Substitutions in an antibody Fv against an Actinoallomurus carrier domain-containing protein

The target was a carrier domain-containing protein from Actinoallomurus, possibly one domain of it: MNPVYDLVSERLVSYFGVPADLVRPEATMEDLEIDSLVLAEIAVILEDECGFRVEDAVAGATADMTLGEIAARLDRERLRAQSGKPAESDESGEWRAEPAEHAS

Starting Fv, with heavy and light chains each numbered sequentially: VH: QVQLQQSGAELMKPGASVKISCKATGYTFTDYYMAWVKQRPGHGLEWIGEIDPENGQANYNEKFKGKATFTADTSSNTAYMQLSSLTSEDSAVYYCAREERSTYALDYWGQGTTLTVSS VL: DIQMTQTTSSLSASLGDRVTISCRASQDIFNGLNWYQQKPDGTVKLLIYYASRLQSGVPSRFSGSGSGTDYSLTISNLEQEDIATYFCQQDHALTGTFGGGTKLEIK

Computed backbone of the complex, before any changes:
């Protein structure tokens, strides 16, 4: 899976207490009991840690979407932000969180 | 009532530059991305890239970096694509298309602009 | 880039037929799949987004199905105005690639 999937999965387990054995790409938002409030909290975490805006992906999410589908949309938003920013000069396929969200 | 009206056909010489316009009416221009798509006979459709009119940021297909440049003018609700250093491979029909932010689909398309590059 | 393949480049069918057009992705695209109709005059319309959701104003005889790498557009009760070329497009990746198109003719 993509790096955004891995990050979201880890936070669902560690921060939101979702059982690790339920976290799979095929699991729907409804299956994981992820509602719009939980998605908004995940969005804040992602924006703080990764420095890309996720509002459009969150606004488009529905209860029948799978975790894999949501993660794909978030990764698209990550790529969209990197293409429009001069944050790193060489993105040779390696994903990394942008440190600017914590810089003064 | 959503309409995307593109500028007319262009006949250009190799090495020149051209600017194609796409005027949007019937919706809030800054609420949607604007995408650009190339169609050559026998080559189907190619996504060139997109621009966010809200902030002017653009994303390009790697194949078109250096070839295409996008701008948007929010005072006239018009998106522009400039193609530089024209070659015969740039001869195509070019479409602008509106992208809905939460679905990513290209829900309304312009009528297309035919570009012919000949020596 | 994600490759989108429409192996049938053209097909002929009779008025009233049910037609299915196939599209295959080179990797899982998680239902990020749209269908477009291009009329002979060049006019392009969105038919289906997110694999199976019907765009507003599109007749219900159009439907989309599939998952993973394999997707289909079905046109039931084929009408004269359905003469067009049909393109799939994935929007899973930022660079949204299109299939090669399937031209539909009425015989």
């Amino acid at each position: 899976m993509n790096p955004v999937y891995d990050l979201v999965s880890e936070r669902l387990v560690s921060y939101f207490g979702v059982p690790a054995d339920l976290v799979r790409p095929e699991a729907t938002m409804e299956d994981l009991e992820i509602d719009s409030l939980v998605l908004a909290e995940i969005a804040v975490i992602l924006e703080d840690e990764c420095g890309f805006r996720v509002e459009d992906a969150v606004a488009g999410a529905t209860a029948d979407m799978t975790l894999g589908e949501i993660a794909a949309r978030l990764d698209r938003e990550r790529l969209r932000a990197q293409s429009g920013k001069p944050a790193e000069s060489d993105e040779s396929g390696e994903w990394r969180a942008e440190p600017a969200e914590h810089a003064s | 009532q959503v309409q995307l009206q593109q500028s007319g056909a262009e006949l250009m010489k190799p090495g020149a530059s051209v600017k194609i316009s796409c005027k949007a009416t019937g919706y809030t221009f800054t609420d949607y991305y604007m995408a650009w798509v190339k169609q050559r006979p026998g080559h189907g459709l190619e996504w060139i890239g997109e621009i966010d009119p809200e902030n002017g940021q653009a994303n390009y297909n790697e194949k078109f970096k250096g070839k295409a440049t996008f701008t948007a003018d929010t005072s006239s609700n018009t998106a522009y694509m400039q193609l530089s250093s024209l070659t015969s491979e740039d001869s195509a029909v070019y479409y602008c298309a509106r992208e809905e932010r939460s679905t990513y689909a290209l829900d309304y398309w312009g009528q297309g602009t035919t570009l012919t590059v000949s020596s | 880039d994600i490759q989108m393949t429409q192996t049938t480049s053209s097909l002929s069918a009779s008025l009233g037929d049910r037609v299915t057009i196939s599209c295959r992705a080179s990797q899982d695209i998680f239902n990020g799949l749209n269908w477009y109709q291009q009329k002979p005059d060049g006019t392009v319309k969105l038919l289906i987004y997110y694999a199976s959701r019907l765009q507003s104003g599109v007749p219900s005889r159009f439907s989309g199905s599939g998952s993973g790498t394999d997707y289909s557009l079905t046109i039931s009760n084929l009408e004269q105005e359905d003469i067009a070329t049909y393109f799939c497009q994935q929007d899973h990746a930022l660079t949204g690639t299109f299939g090669g198109g399937t031209k539909l003719e009425i015989k």

All structures and binding effects described here were predicted by computation, and none was measured.

Design 1 introduced heavy Q57R, and binding was expected to stay level with the starting Fv. In CDR-H2, Gln57 had rested against target Gly84. The longer arginine instead lay against target Lys85 and hydrogen bonded to the backbone of Ala81. This appeared to be an even trade, and the starting Fv remained the running best.

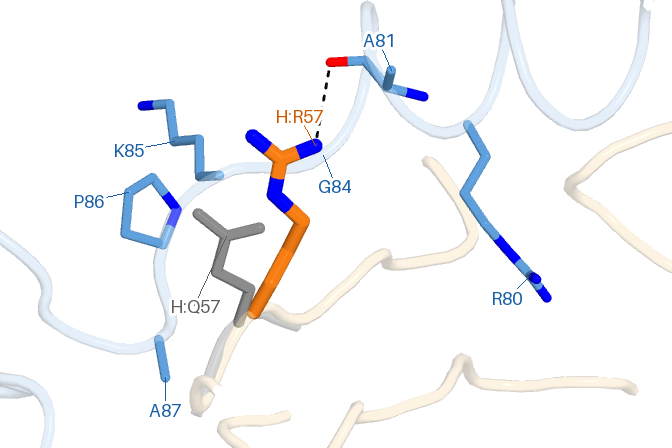
Heavy Q57R near target Ala81, Gly84 and Lys85, with the old binder laid onto the new pose, the old side chain gray, the new one orange and target residues blue. Here and below, any dashes link polar atoms that lie close in one sampled model; the description keeps to bonds found in a majority of the models.

Design 2 combined light F30Y and A93S, which left predicted binding where it was. In CDR-L1, Phe30 had contacted target Met1, Gly68 and Glu69, and tyrosine kept the latter two. Position 93 in CDR-L3 only grazed target Arg76, whether alanine or serine. Neither added hydroxyl found a hydrogen-bond partner on the target, and the pair was not kept.

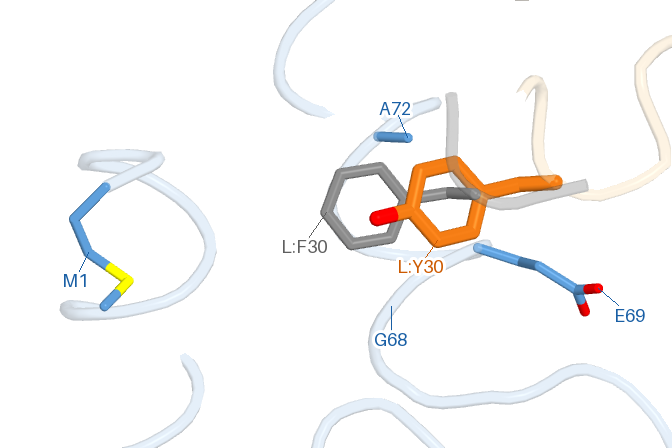
Light F30Y with target Met1, Gly68, Glu69 and Ala72.

Design 3 carried heavy N59D and S102G, whose predicted effect was to weaken binding. Asn59 in CDR-H2 had leaned on target Arg80 and hydrogen bonded to the Gly84 backbone, whereas aspartate bonded only to Ser83. In CDR-H3, Gly102 preserved the serine's backbone hydrogen bond to target Arg73. The cost may have come from losing the amide donor or from a more flexible loop. Both substitutions were dropped.

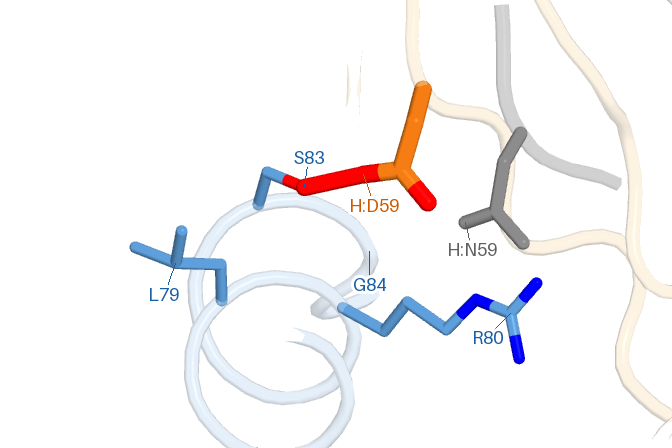
Heavy N59D with target Arg80, Ser83 and Gly84.

Design 4 took light F30Y alone and was modelled as about equally potent at binding as the running best. The ring again covered target Gly68 and Glu69 without Met1, while heavy Arg101 came near the like-charged target Arg53. Either aromatic residue seemed to serve here, and phenylalanine stayed.

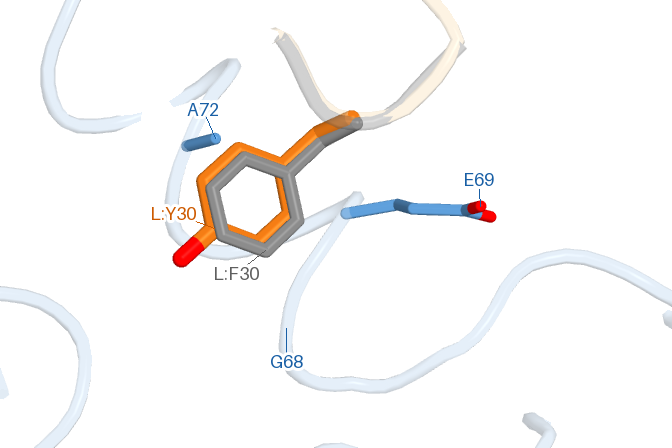
Light F30Y near target Gly68, Glu69 and Ala72, with the old binder laid onto the new pose.

Design 5 paired heavy Y104I with light L94G and was predicted to be inferior to the running best. Tyr104 in CDR-H3 had lain against target Arg73 and Arg76 and hydrogen bonded to Glu77; isoleucine contacted Ala72 and Arg76 with no such bond. In CDR-L3, Gly94 exchanged the leucine's contact with target Arg80 for a backbone hydrogen bond to Asp75. The binder shifted, and heavy Asn59 lost its bond to target Gly84. Reduced packing around the arginines was a plausible cause, and the pair was discarded.

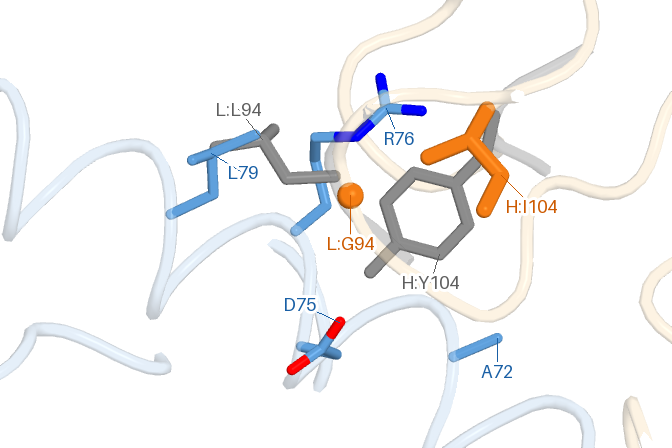
Heavy Y104I and light L94G near target Ala72, Asp75, Arg76 and Leu79, with the old binder laid onto the new pose.

With heavy Q57K and light F30Y in design 6, binding was expected to stay level with the running best. Heavy Lys57 retained the glutamine's contact with target Gly84 and also reached Trp95. Light Tyr30 touched target Pro25 in place of Met1, still covering Gly68 and Glu69. These contacts brought no evident benefit, and neither substitution was retained.

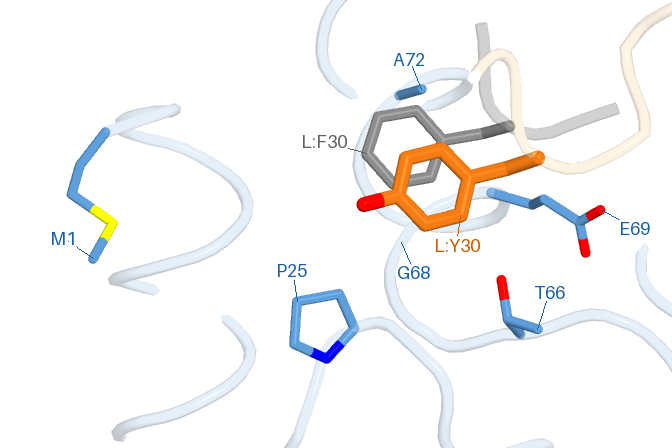
Light F30Y with target Met1, Pro25, Gly68 and Glu69.

Design 7 placed heavy Y33R and N55K in the running best, and predicted binding shifted favorably. Tyr33 in CDR-H1 had rested on target Arg80. Arginine kept that contact despite the like charge and added a salt bridge to target Asp56, as the binder moved to a different pose. In CDR-H2, Asn55 had made no lasting contact, and lysine merely brushed target Arg53. The new bridge offered a likely explanation, although neither substitution was tried alone. Both were carried forward.

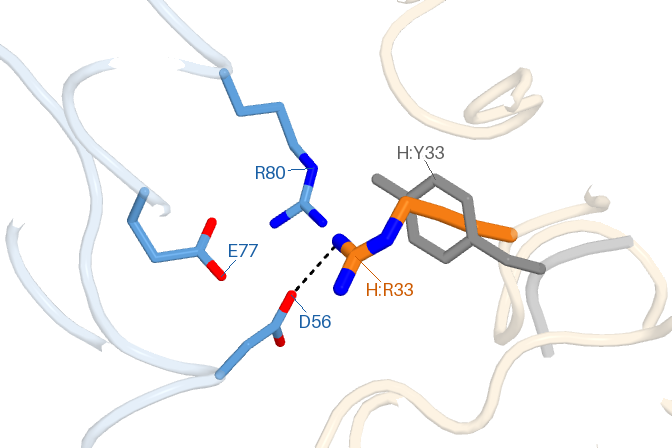
Heavy Y33R with target Asp56, Glu77 and Arg80.

Design 8 introduced light R53L, and its computed effect was to weaken binding. This CDR-L2 arginine had formed a hydrogen bond with target Thr62 and a salt bridge with Asp64, while leucine held no stable contact. That polar, acidic target loop apparently favored a long, positive partner, so the arginine stayed.

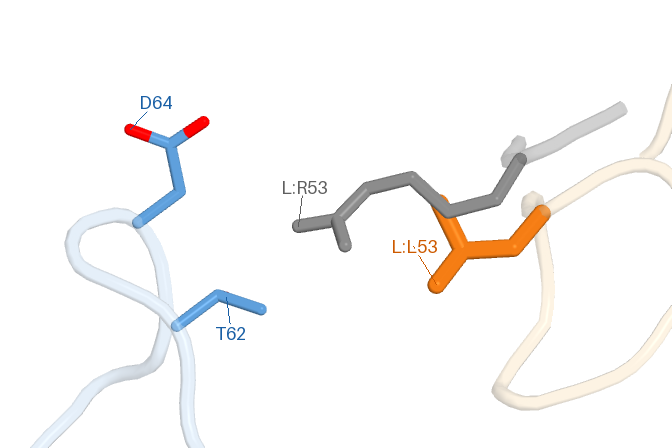
Light R53L with target Thr62 and Asp64.

Design 9, with heavy A58V, was modelled as more potent at binding than the running best. Ala58 in CDR-H2 had shared a backbone-to-backbone hydrogen bond with target Lys85. Valine preserved it and added packing against target Lys85 and Ala87, while light Arg53 gained packing against target Thr62. The branched side chain probably filled space beside the loop while suiting an extended backbone. This became the running best.

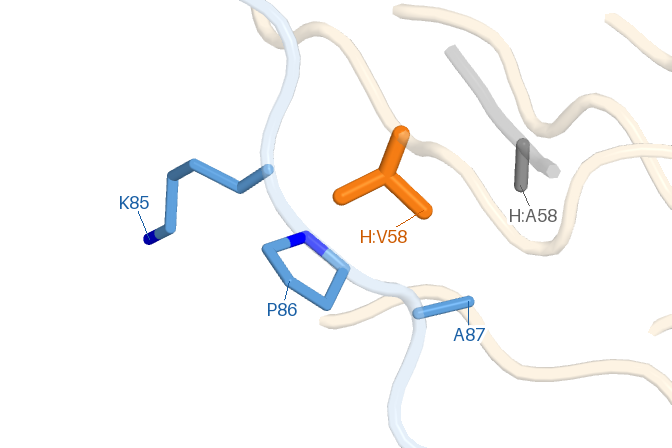
Heavy A58V with target Lys85, Pro86 and Ala87.

Design 10 combined heavy T103L and Y104T, which presumably made it inferior to the running best in modelled binding. Leu103 settled against target Arg73, which threonine had only skimmed. Thr104, however, lost the tyrosine's packing against target Arg73, Arg76 and Glu77 and its hydrogen bond to Glu77. The pose moved, and heavy Glu100 gained a salt bridge to target Arg73 as heavy Arg101 lost its bridge to Asp56. A small neutral residue at heavy position 104 may have left the arginines poorly engaged. The pair was dropped.

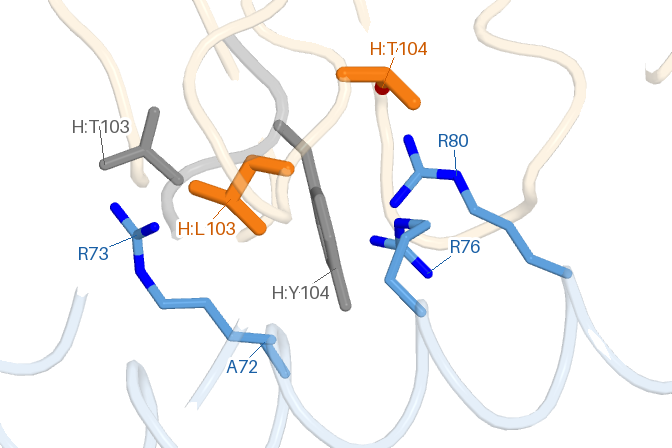
Heavy Y104T and T103L near target Arg73, Arg76 and Arg80, with the old binder laid onto the new pose.

With heavy T103S and light D91P in design 11, binding was expected to decrease relative to the running best. Heavy position 103 still hardly reached target Arg73, and light position 91 kept its backbone hydrogen bond to Arg76. Elsewhere, light Asn31 and Tyr50 lost their hydrogen bonds to target Glu69, although heavy Glu50 gained a salt bridge to Arg76. Proline may have distorted the light-chain loops, but contacts at the substituted sites did not explain the result. Neither change was kept.

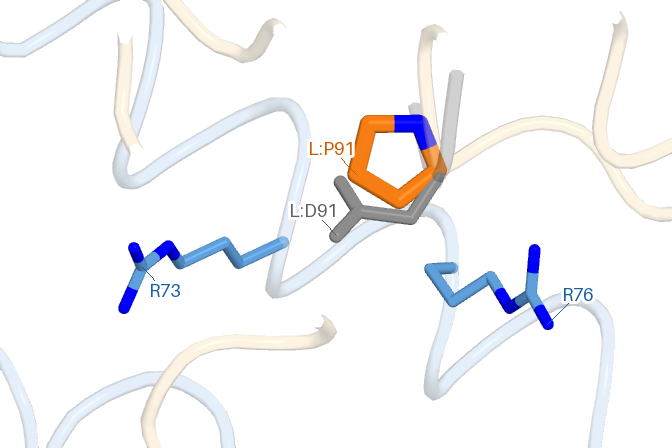
Light D91P with target Arg73 and Arg76.

Design 12 placed heavy Y104F in the running best and left predicted binding where it was. Phenylalanine maintained the packing against target Arg73, Arg76 and Glu77 but gave up the hydrogen bond to Glu77. This suggested that the ring mattered more than the hydroxyl. The running best was unchanged.

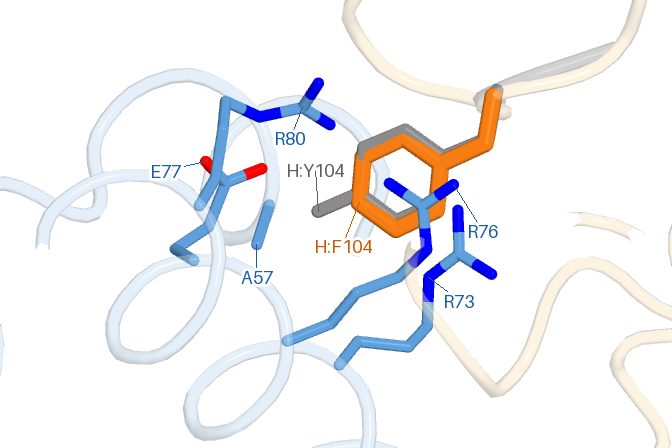
Heavy Y104F with target Arg73, Arg76, Glu77 and Arg80.

Design 13 carried heavy Y104D and light Y50H, whose predicted effect was to strengthen binding. In place of the ring and its bond to target Glu77, heavy Asp104 formed salt bridges with Arg73, Arg76 and Arg80. In CDR-L2, Tyr50 had contacted target Met65 and hydrogen bonded to Glu69, whereas histidine lay against Arg73. Light Asp91 also gained a bridge to target Arg73, and heavy Ser102 lost its backbone bond there. Charge pairing with the clustered arginines plausibly outweighed these losses and the aspartate's closeness to target Glu77, although the two substitutions were not separated. Both entered the running best.

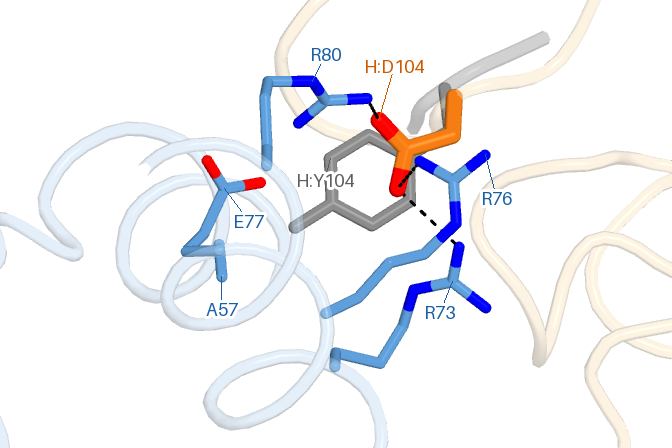
Heavy Y104D with target Arg73, Arg76, Glu77 and Arg80.

Design 14, with heavy P53Y, was modelled as about equally potent at binding as the running best. Pro53 in CDR-H2 had scarcely reached target Trp95, and tyrosine packed against it. Heavy Arg33 and Lys55 gained salt bridges to target Glu77, while heavy Asp52 came close to the like-charged target Asp56. That repulsion may have offset the gains, and proline stayed.

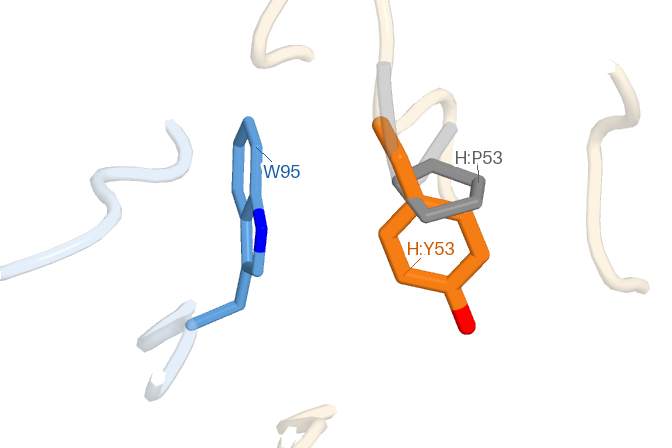
Heavy P53Y with target Trp95.

Design 15 paired heavy E99Q with light L94M and was predicted to be inferior to the running best. Glu99 in CDR-H3 had formed a salt bridge with target Arg80, which the neutral glutamine only grazed. Light Met94 extended the leucine's contact with target Arg80 to Arg76 and Leu79. The binder shifted, and heavy Val58 and Asn59 lost their hydrogen bonds to the backbone of target Lys85 and Gly84. Extra packing apparently could not replace the lost polar contacts, and both substitutions were discarded.

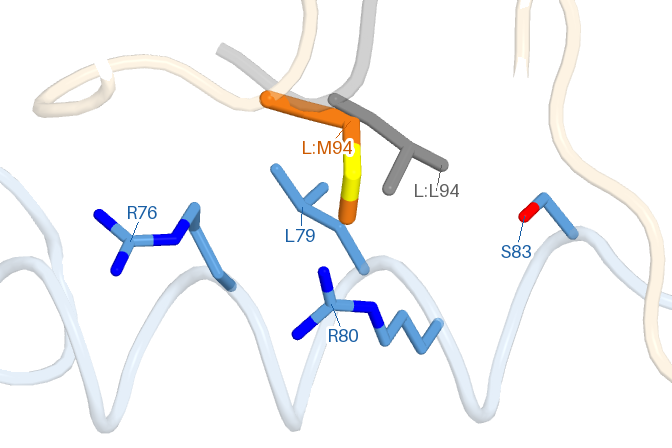
Light L94M with target Arg76, Leu79, Arg80 and Ser83.

With light H50W in design 16, binding was expected to stay level with the running best. Tryptophan kept the histidine's contact with target Arg73 and spread onto Gly60 and Met65. The site seemed to accommodate a larger ring without rewarding it, so histidine stayed.

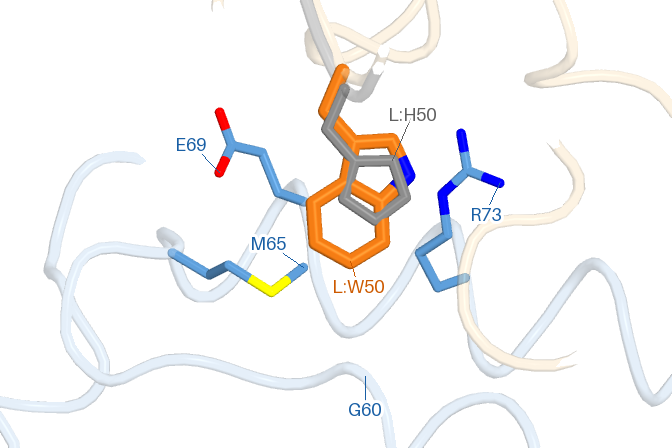
Light H50W with target Gly60, Met65, Glu69 and Arg73.

The overall best was design 13, which carried heavy Y33R, N55K, A58V and Y104D with light Y50H. It was predicted to bind far better than the starting Fv, and its interface was modelled with confidence.

Final sequence: VH: QVQLQQSGAELMKPGASVKISCKATGYTFTDYRMAWVKQRPGHGLEWIGEIDPEKGQVNYNEKFKGKATFTADTSSNTAYMQLSSLTSEDSAVYYCAREERSTDALDYWGQGTTLTVSS VL: DIQMTQTTSSLSASLGDRVTISCRASQDIFNGLNWYQQKPDGTVKLLIYHASRLQSGVPSRFSGSGSGTDYSLTISNLEQEDIATYFCQQDHALTGTFGGGTKLEIK

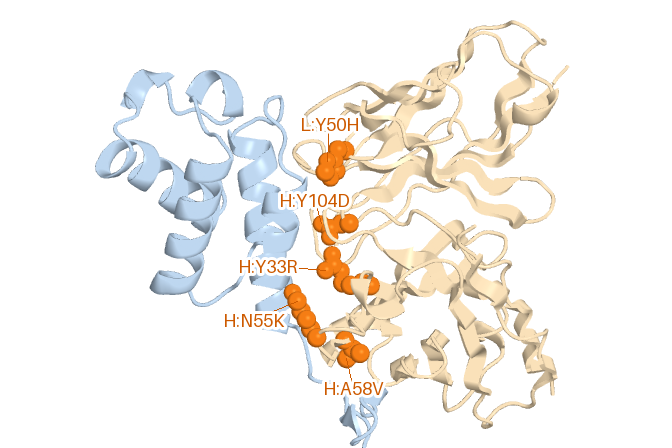
The whole final complex, with the target pale blue, the binder pale orange and side chains that differ from the start as orange spheres.

The predictions favored acidic side chains facing the target's helical Arg73, Arg76 and Arg80, supplied by heavy Asp104, Glu99 and Glu50 and light Asp91. They also favored arginines opposite the target's aspartates, with heavy Arg33 and Arg101 at Asp56 and light Arg53 at Asp64. Along the target loop from Gly84 to Ala87, the preferred arrangement combined backbone hydrogen bonds from heavy Gly56 and Val58, the valine's compact hydrophobic side chain and the amide of heavy Asn59. Light positions 30 and 50 accepted each aromatic residue tried, while extra bulk at heavy 53 or positive charge at heavy 57 brought no predicted gain.

The clearest change to avoid was replacing light Arg53 with leucine. The predictions also disfavored neutral, nonaromatic residues at heavy 104, neutralizing heavy Glu99, aspartate at heavy 59, proline at light 91 and glycine at light 94, although each of these was seen only alongside a second substitution.